Researcher: The target is a Clostridia protein containing a ribosomal protein eL8/eL30/eS12/Gadd45 domain.

Target sequence: MKNKFLAMLGFAQKSGNVINGDELVEKALYRGKISLVIISEDASKAIIKKYSFKCNELGIRCIISFDREILSGAIGKNNRTLYGIKNKKFSRELIKIYDSNGDS

Starting binder: DEEEELRKELKNELKKYIKEAESEEEKEFFKKFSKYFLKYYKKDGLIDDLEEAKELFVEMLDIFREAFKNGDDDFDFERFLEDD

Predicted complex (target, then binder):
């Protein structure tokens, strides 16, 4: 369910497990701290291309879905398009929810 | 009513996790999280189905239990309990 995905993302943020921003997510990704990358569908083509390649190289799931208002609203912020999820369990549950909706 | 039924079911699940908890800190966190979860049930229309709410609650307790066992330094339990 899309609502369950957004609720889980909000809990991940509240527990300190969500990173935003190109510089911070890139650094954490190469340090092995990111288990899932989420990108809004309305992110720039450059950001989508960059992280699709990087995640594929590193074997890390990349989800491109929702718009920035929906995603940023779920974490209580504004205008965020790029999300790194640190905790492996949060990442697995988010992926499970997303894939059960058949939306990839 | 539906909220009261949810409260009862969450209490039953909570008992299982408290019984297995290894520390008083973990037990206290689970109790506090249960309160926060009921407060945020239906907030902003995110979850309004009883079975989905139960599933999410259990999934969150599993995540917290794993974080306590692993000593996850990135997991901010204190921030989670703050009222924003």
């Amino acid at each position: 369910m899309k609502n369950k995905f957004l609720a889980m993302l909000g809990f991940a943020q509240k527990s300190g497990n969500v990173i935003n921003g190109d510089e911070l997510v890139e650094k954490a990704l190469y340090r092995g701290k990111i288990s899932l990358v989420i990108i809004s569908e309305d992110a720039s083509k450059a950001i989508i291309k960059k992280y699709s390649f990087k995640c594929n190289e590193l074997g890390i799931r990349c989800i491109i879905s929702f718009d920035r208002e929906i995603l940023s609203g779920a974490i209580g912020k504004n205008n965020r398009t790029l999300y790194g999820i640190k905790n492996k369990k949060f990442s697995r549950e988010l992926i499970k929810i997303y894939d059960s909706n058949g939306d990839s | 009513d539906e909220e009261e039924e949810l409260r009862k079911e969450l209490k039953n699940e909570l008992k299982k996790y408290i019984k297995e908890a290894e520390s008083e800190e973990e037990k206290e966190f689970f109790k506090k999280f249960s309160k926060y979860f009921l407060k945020y049930y239906k907030k902003d229309g995110l979850i309004d189905d009883l079975e989905e709410a139960k599933e999410l609650f259990v999934e969150m307790l599993d995540i917290f239990r794993e974080a306590f066992k692993n000593g996850d330094d990135d997991f901010d339990f204190e921030r989670f309990l703050e009222d924003d």

Modeller: All structures and outcomes here are computed, with no experimental confirmation.

Researcher: Imagine the binder with Asp62Asn/Ile63Val/Glu66Lys. Asp62 grazes target Lys89, Glu66 rests against it, and Ile63 contacts target Met8, Lys89 and Phe90. How would affinity compare?

Modeller: Predicted affinity is far lower, with no reliable pose. Valine may underfill the hydrophobic site, and the new lysine may repel target Lys89.

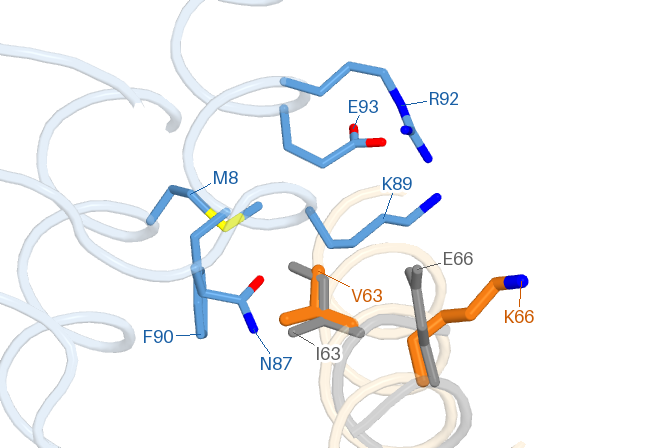
Ile63Val and Glu66Lys near target Met8, Lys89 and Phe90, with old side chains gray, new ones orange and target residues blue. These views use one predicted model apiece and draw its polar contacts as dashes; some don't hold up in repeat predictions, and the text doesn't count them.

Researcher: Is binding diminished by Met60Tyr/Ile63Trp? Both original residues touch target Met8 and Phe90, and Met60 also reaches Phe11.

Modeller: Yes, predicted binding falls sharply, and placement is uncertain. Two bulky rings probably crowd this patch.

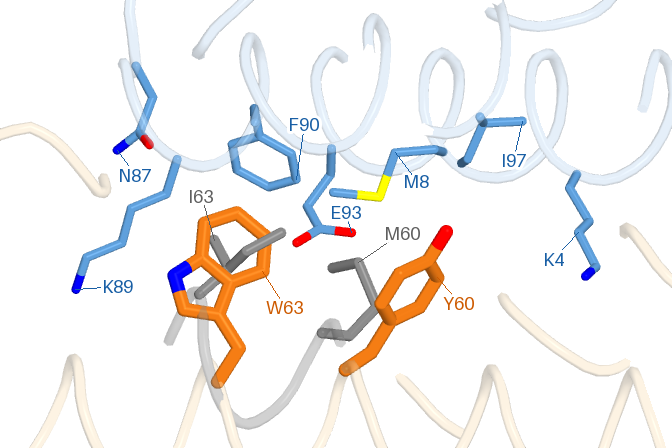
Met60Tyr and Ile63Trp near target Met8 and Phe90.

Researcher: Does Ile63Gln/Asp74Gln/Arg79Ala weaken or strengthen association? Besides changing Ile63, it replaces Asp74, salt-bridged to target Lys86, and Arg79, which skims target Lys14.

Modeller: It weakens predicted association greatly, leaving no dependable pose. A polar group in a hydrophobic site and the lost charge pair could both contribute.

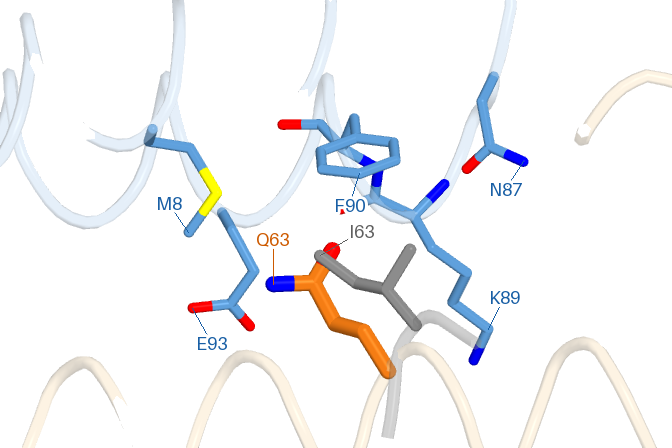
Ile63Gln near target Met8, Lys89 and Phe90.

Researcher: Would Phe33Leu/Glu66Tyr/Phe75Leu gain or lose affinity? Phe33 meets target Phe11, Glu66 meets Lys89, and Phe75 lies against Ser15 and Phe90.

Modeller: It is predicted to lose affinity, again without a trustworthy pose. Leucines may cover the target's aromatic rings less well. The starting binder remains the parent sequence.

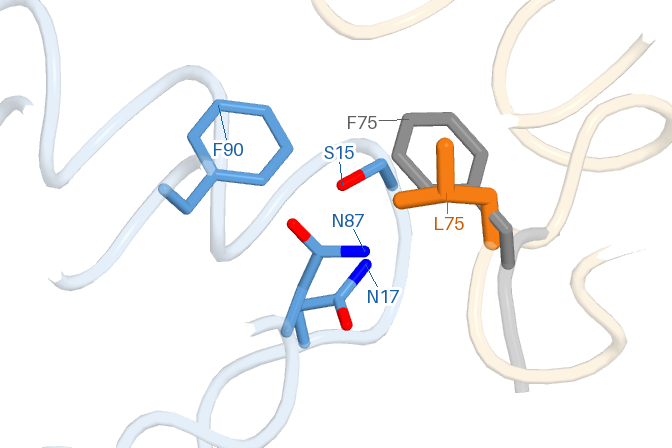
Phe75Leu near target Ser15 and Phe90.

Researcher: How does Glu52Asp/Phe80Leu compare? Glu52 in helix 3 touches target Met1, and Phe80 in helix 4 covers target Phe11, Lys14 and Ser15.

Modeller: Predicted affinity is higher, and this becomes the parent sequence. Asp52 grazes target Met1 and Lys4, while Leu80 keeps Lys14 and Ser15. Binder Glu59 and Asp76 gain packing while Leu56 and Asp74 lose some, so the contacts offer no clear explanation.

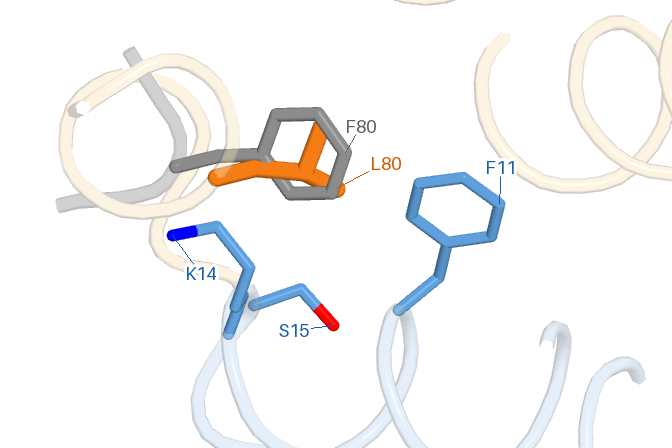
Phe80Leu beside target Phe11, Lys14 and Ser15.

Researcher: Does Leu46Thr/Glu59Asn/Leu80Gln diminish binding? Leu46 contacts target Asn3 and Ala7, Glu59 pairs with Lys4, and Leu80 touches Lys14 and Ser15.

Modeller: Yes, severely in the prediction, which finds no convincing pose. Making two leucines polar may sacrifice hydrophobic packing.

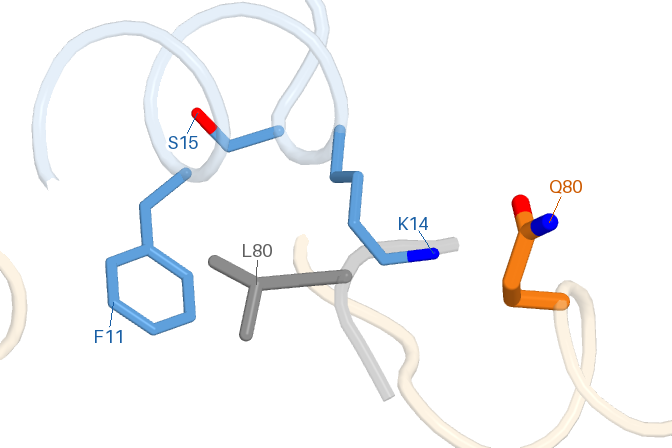
Leu80Gln near target Phe11, Lys14 and Ser15, with the mutant overlaid on the parent's pose.

Researcher: Does Asp48Met/Glu59Ser/Asp74Glu weaken or strengthen association? Asp48 has no stable contact, Glu59 pairs with target Lys4 but sits near Glu93, and Asp74 now only brushes Lys86.

Modeller: It strengthens predicted association and is carried forward. Met48 meets target Asn3, Ser59 hydrogen-bonds to Glu93, and Glu74 forms a salt bridge with Lys86. Binder Asp52 now pairs with target Lys4, and binder Tyr36 bonds to target Lys14. Trading repulsion for a hydrogen bond plausibly helps, though no replacement is isolated.

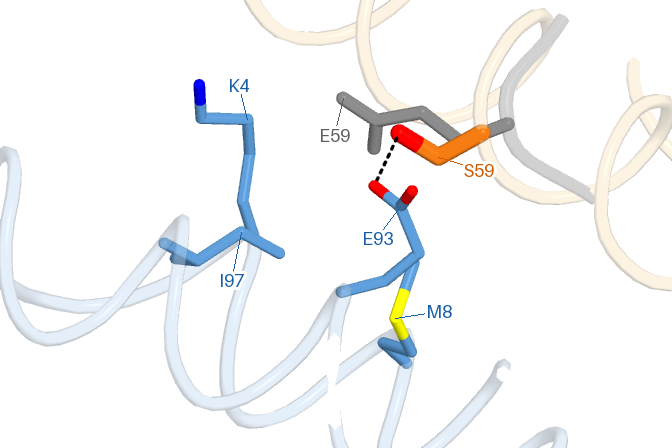
Glu59Ser near target Lys4, Met8 and Glu93.

Researcher: Assess Asp52Ala/Phe75Asn/Asp84Gln. Asp52 pairs with target Lys4, Phe75 contacts Ser15 and Phe90, and Asp84 grazes Lys14.

Modeller: A large loss of affinity is predicted. Ala52 hardly reaches target Lys4, while Asn75 and Gln84 make no lasting contact. Losing both a salt bridge and aromatic packing is the likely cost.

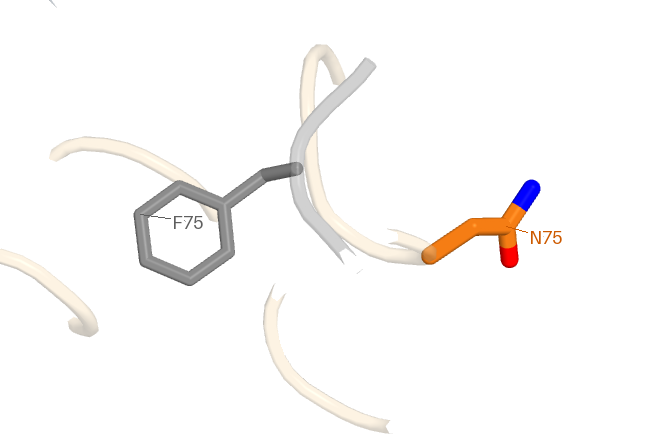
Phe75Asn with the old binder overlaid on the new pose, and no target residue close enough to draw.

Researcher: Imagine Phe37Trp/Lys43Arg/Leu56Val. Phe37 touches target Phe11, Lys43 has no regular partner, and Leu56 touches target Met8 and Phe11. How would affinity compare?

Modeller: It is predicted to be higher, making this the parent sequence. Trp37 stays on target Phe11, Val56 contacts Lys4 instead, and Arg43 remains unengaged. Binder Leu46 regains contact with target Ala7. A larger ring paired with a smaller aliphatic residue may fit better around target Phe11.

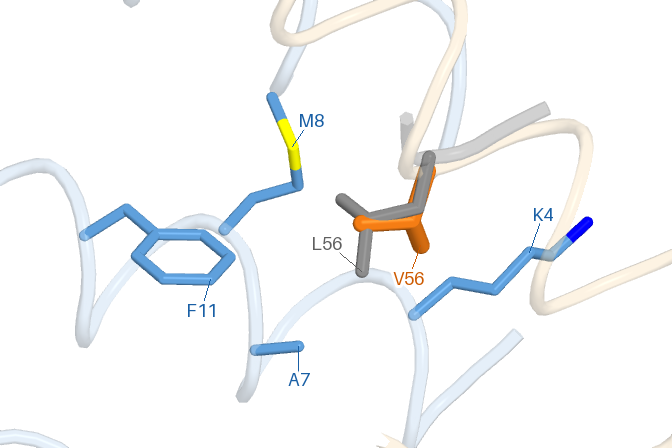
Leu56Val near target Lys4, Ala7, Met8 and Phe11.

Researcher: Is binding diminished by Glu74Asp/Arg79Leu? Glu74 now just skims target Ser15 and Lys86, and Arg79 lies against Lys14.

Modeller: Yes, in the prediction. Both positions keep similar contacts, but binder Tyr36 loses its hydrogen bond to target Lys14 and binder Leu80 bonds to that residue differently. This rearrangement may be responsible.

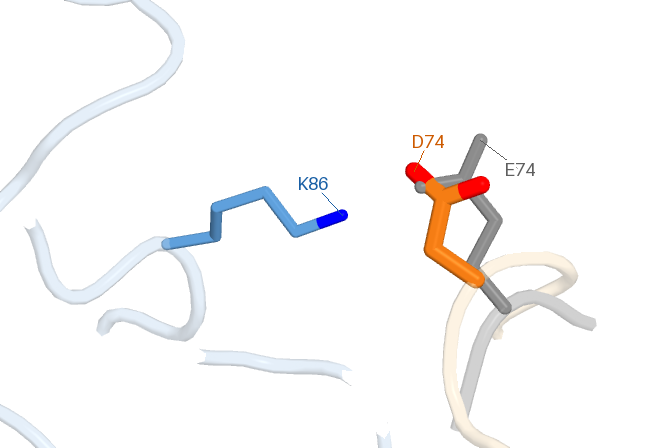
Glu74Asp beside target Lys86.

Researcher: Does Tyr36Phe/Ile63Ala weaken or strengthen association? Tyr36 touches target Phe11 and bonds to Lys14, while Ile63 contacts Lys89, Phe90 and Glu93.

Modeller: Predicted association is much weaker. Phe36 keeps target Phe11 but lacks the hydrogen-bonding hydroxyl, and Ala63 no longer reaches Glu93. Either loss could matter.

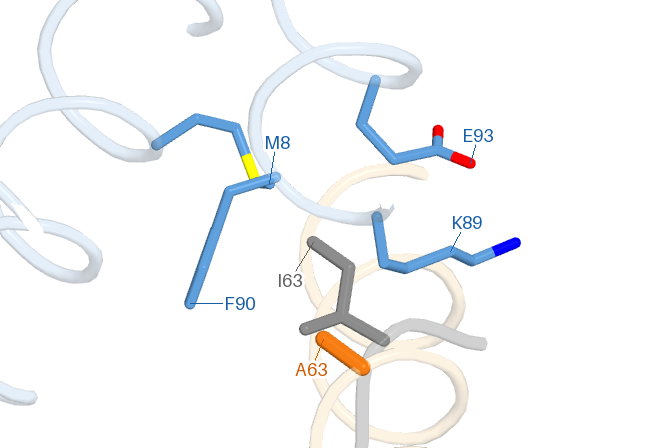
Ile63Ala near target Lys89, Phe90 and Glu93.

Researcher: Would Asp62Arg/Leu81Phe/Glu82Phe gain or lose affinity? Asp62 sits near the like-charged target Glu93, Leu81 brushes Lys14, and Glu82's backbone bonds to Lys14.

Modeller: It is expected to lose affinity. Arg62 pairs with target Glu93 but approaches the positive Lys96. Phe81 finds no partner, and Phe82 keeps the backbone bond. Binder Tyr36 and Leu80 lose their bonds to target Lys14, perhaps outweighing the new salt bridge.

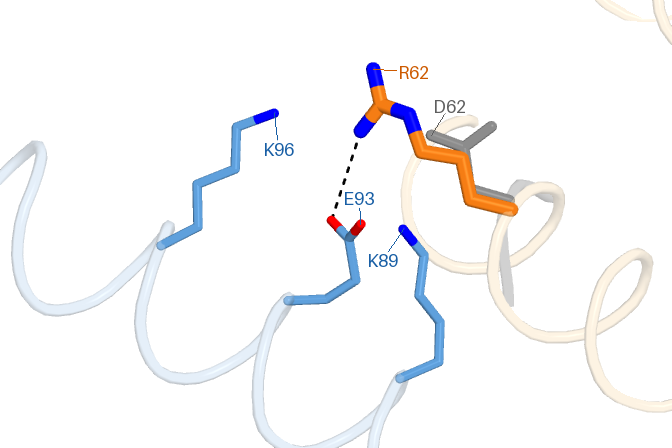
Asp62Arg near target Lys89, Glu93 and Lys96.

Researcher: How does Asp52Glu/Met60Ile/Glu66Asp compare? Asp52 pairs with target Lys4, Met60 spans Met8, Phe11 and Phe90, and Glu66 pairs with Arg92.

Modeller: Predicted affinity is far lower. Both salt bridges vanish, and Ile60 misses target Phe90. Side-chain length and shape appear to matter even when charge and hydrophobicity are conserved.

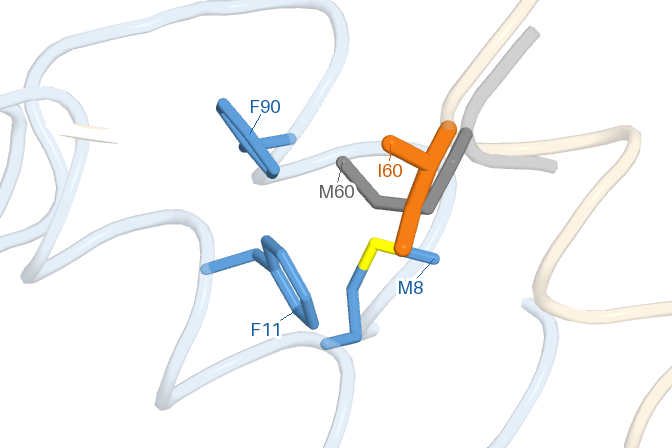
Met60Ile near target Met8, Phe11 and Phe90.

Researcher: Does Asp76Glu/Leu80Phe diminish binding? Asp76 bonds backbone to backbone with target Ser15, while Leu80 touches Phe11 and bonds through its backbone to Lys14.

Modeller: Yes, predicted binding drops. Glu76 keeps its bond, and Phe80 covers target Phe11, Lys14 and Ser15. However, binder residues 36, 80 and 82 lose their bonds to target Lys14, while Arg79 gains one. The larger ring may disturb that arrangement.

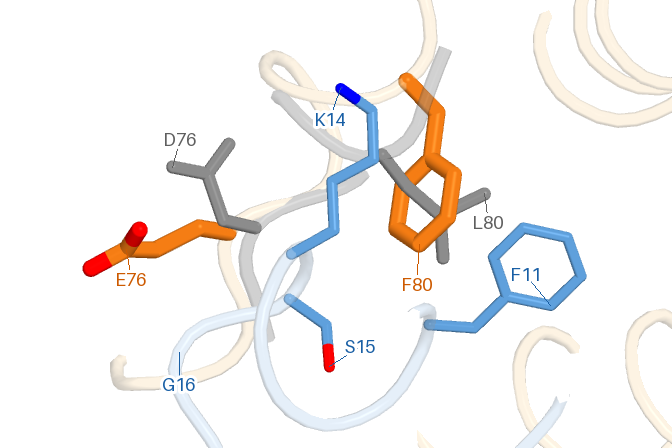
Leu80Phe and Asp76Glu near target Phe11, Lys14 and Ser15.

Researcher: Does Leu46Ser/Asp52Ser/Arg79Asp weaken or strengthen association? Leu46 rests on target Leu6 and Ala7, Asp52 pairs with Lys4, and Arg79 contacts Lys14.

Modeller: It is predicted to weaken it. Ser46 disengages, Ser52 touches target Lys4 without a salt bridge, and Asp79 scarcely reaches Lys14 despite its opposite charge. The shorter side chains probably give up useful contact.

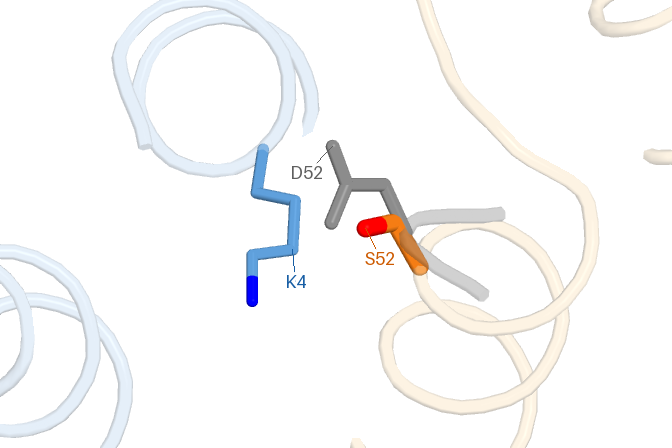
Asp52Ser beside target Lys4.

Researcher: Assess Arg79Val/Glu82Pro. Both original residues engage target Lys14, Arg79 by packing and Glu82 through its backbone.

Modeller: It is predicted to lose a great deal of affinity. Val79 only grazes target Lys14, Pro82 loses contact, and the bonds from binder Tyr36 and Leu80 disappear. Proline's constrained backbone may distort this end of the binder.

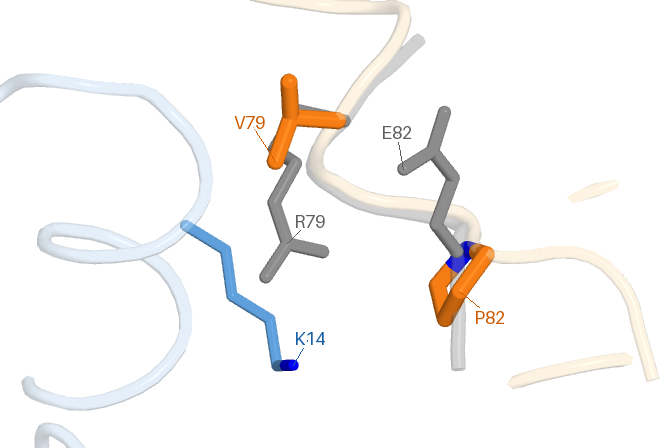
Arg79Val and Glu82Pro near target Lys14.

Researcher: Imagine Phe33Tyr/Ile63Leu/Asp72Thr. Phe33 touches target Phe11, Ile63 touches Lys89, Phe90 and Glu93, and Asp72 skims Asn87. How would affinity compare?

Modeller: The prediction is much lower. Tyr33 keeps target Phe11, Leu63 loses Glu93, and Thr72 has no partner. Isoleucine's shape may matter, but these modest changes do not fully explain the drop.

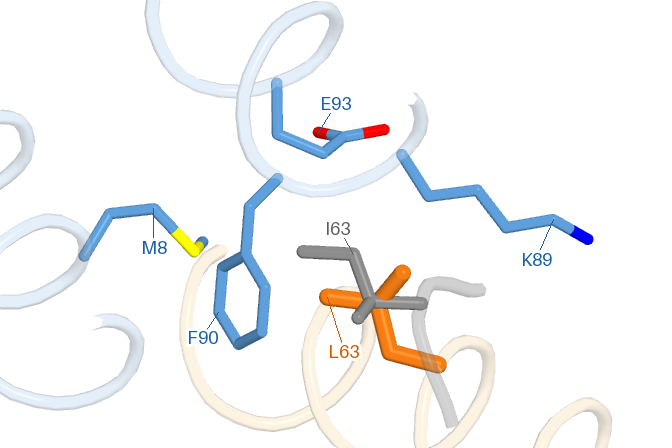
Ile63Leu near target Lys89, Phe90 and Glu93.

Researcher: Is binding diminished by Glu66Gln/Asp76Ser/Leu81Val? Glu66 pairs with target Arg92, Asp76 bonds to Ser15, and Leu81 brushes Lys14.

Modeller: Yes, as modelled. Ser76 preserves the backbone bond, but neutral Gln66 loses the salt bridge and Val81 loses contact. Binder Tyr36 and Leu80 also release their bonds to target Lys14, probably adding to the cost.

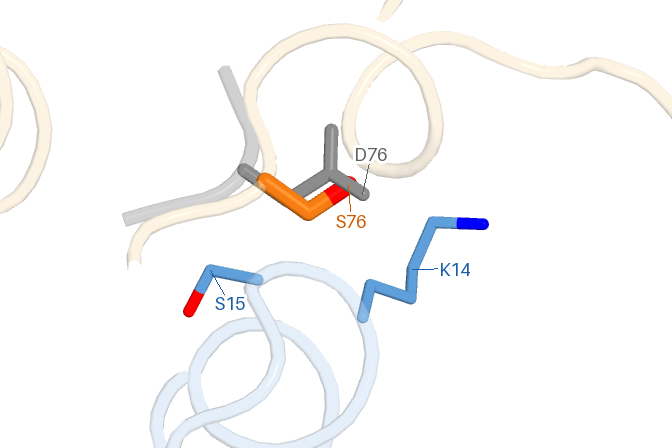
Asp76Ser near target Lys14 and Ser15.

Researcher: Does Asp72Leu/Arg79Glu weaken or strengthen association? Asp72 lightly touches target Asn87, and Arg79 lies along Lys14.

Modeller: It greatly weakens predicted association. Neither new residue holds a contact, binder Asp76 leaves target Ser15, and binder Tyr36 loses its bond to target Lys14. Arginine may support this region's conformation in a way glutamate cannot.

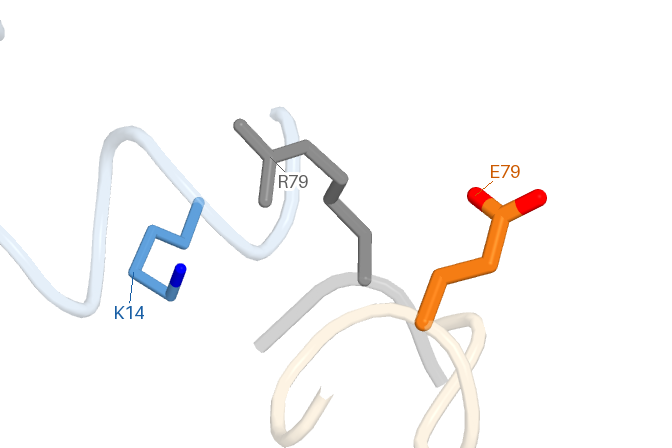
Arg79Glu near target Lys14.

Researcher: Which design comes out best, and what does this target want?

Modeller: The best carries Phe37Trp/Lys43Arg/Asp48Met/Glu52Asp/Leu56Val/Glu59Ser/Asp74Glu/Phe80Leu. It has a confidently modelled interface and is predicted to bind far better than the starting binder.

Final sequence: DEEEELRKELKNELKKYIKEAESEEEKEFFKKFSKYWLKYYKRDGLIMDLEDAKEVFVSMLDIFREAFKNGDDEFDFERLLEDD

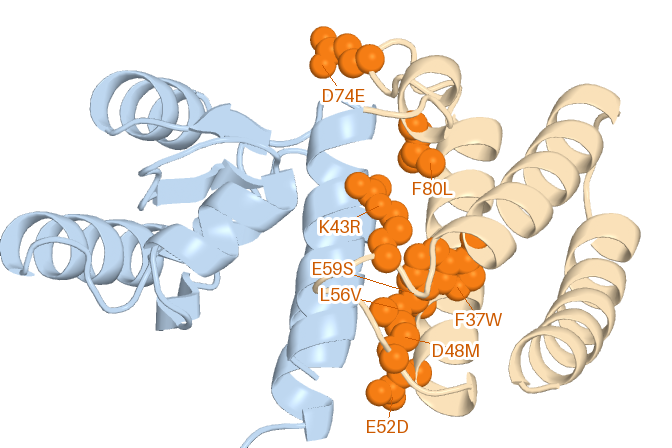
The final complex, with the target pale blue, the binder pale orange and changed side chains as orange spheres.

Modeller: The predictions favor hydrophobic cover for target Met8, Phe11 and Phe90: aromatics at binder positions 33, 36, 37 and 75, flexible methionine at 60, isoleucine at 63 and leucine at 80. Around that patch, they favor binder Asp52 and Glu55 against target Lys4, binder Glu66 against target Arg92, and a small polar residue such as Ser59 facing target Glu93. Target Lys14 and Ser15 suit hydrogen bonds from the binder's Tyr36 hydroxyl and the backbone at 76, 80 and 82.

They argue against replacing binder Ile63 or Arg79, making the hydrophobic contacts polar, or disrupting the bonds to target Lys14 for a new charge pair. Every mutant combines replacements, so these preferences for individual positions remain inferences.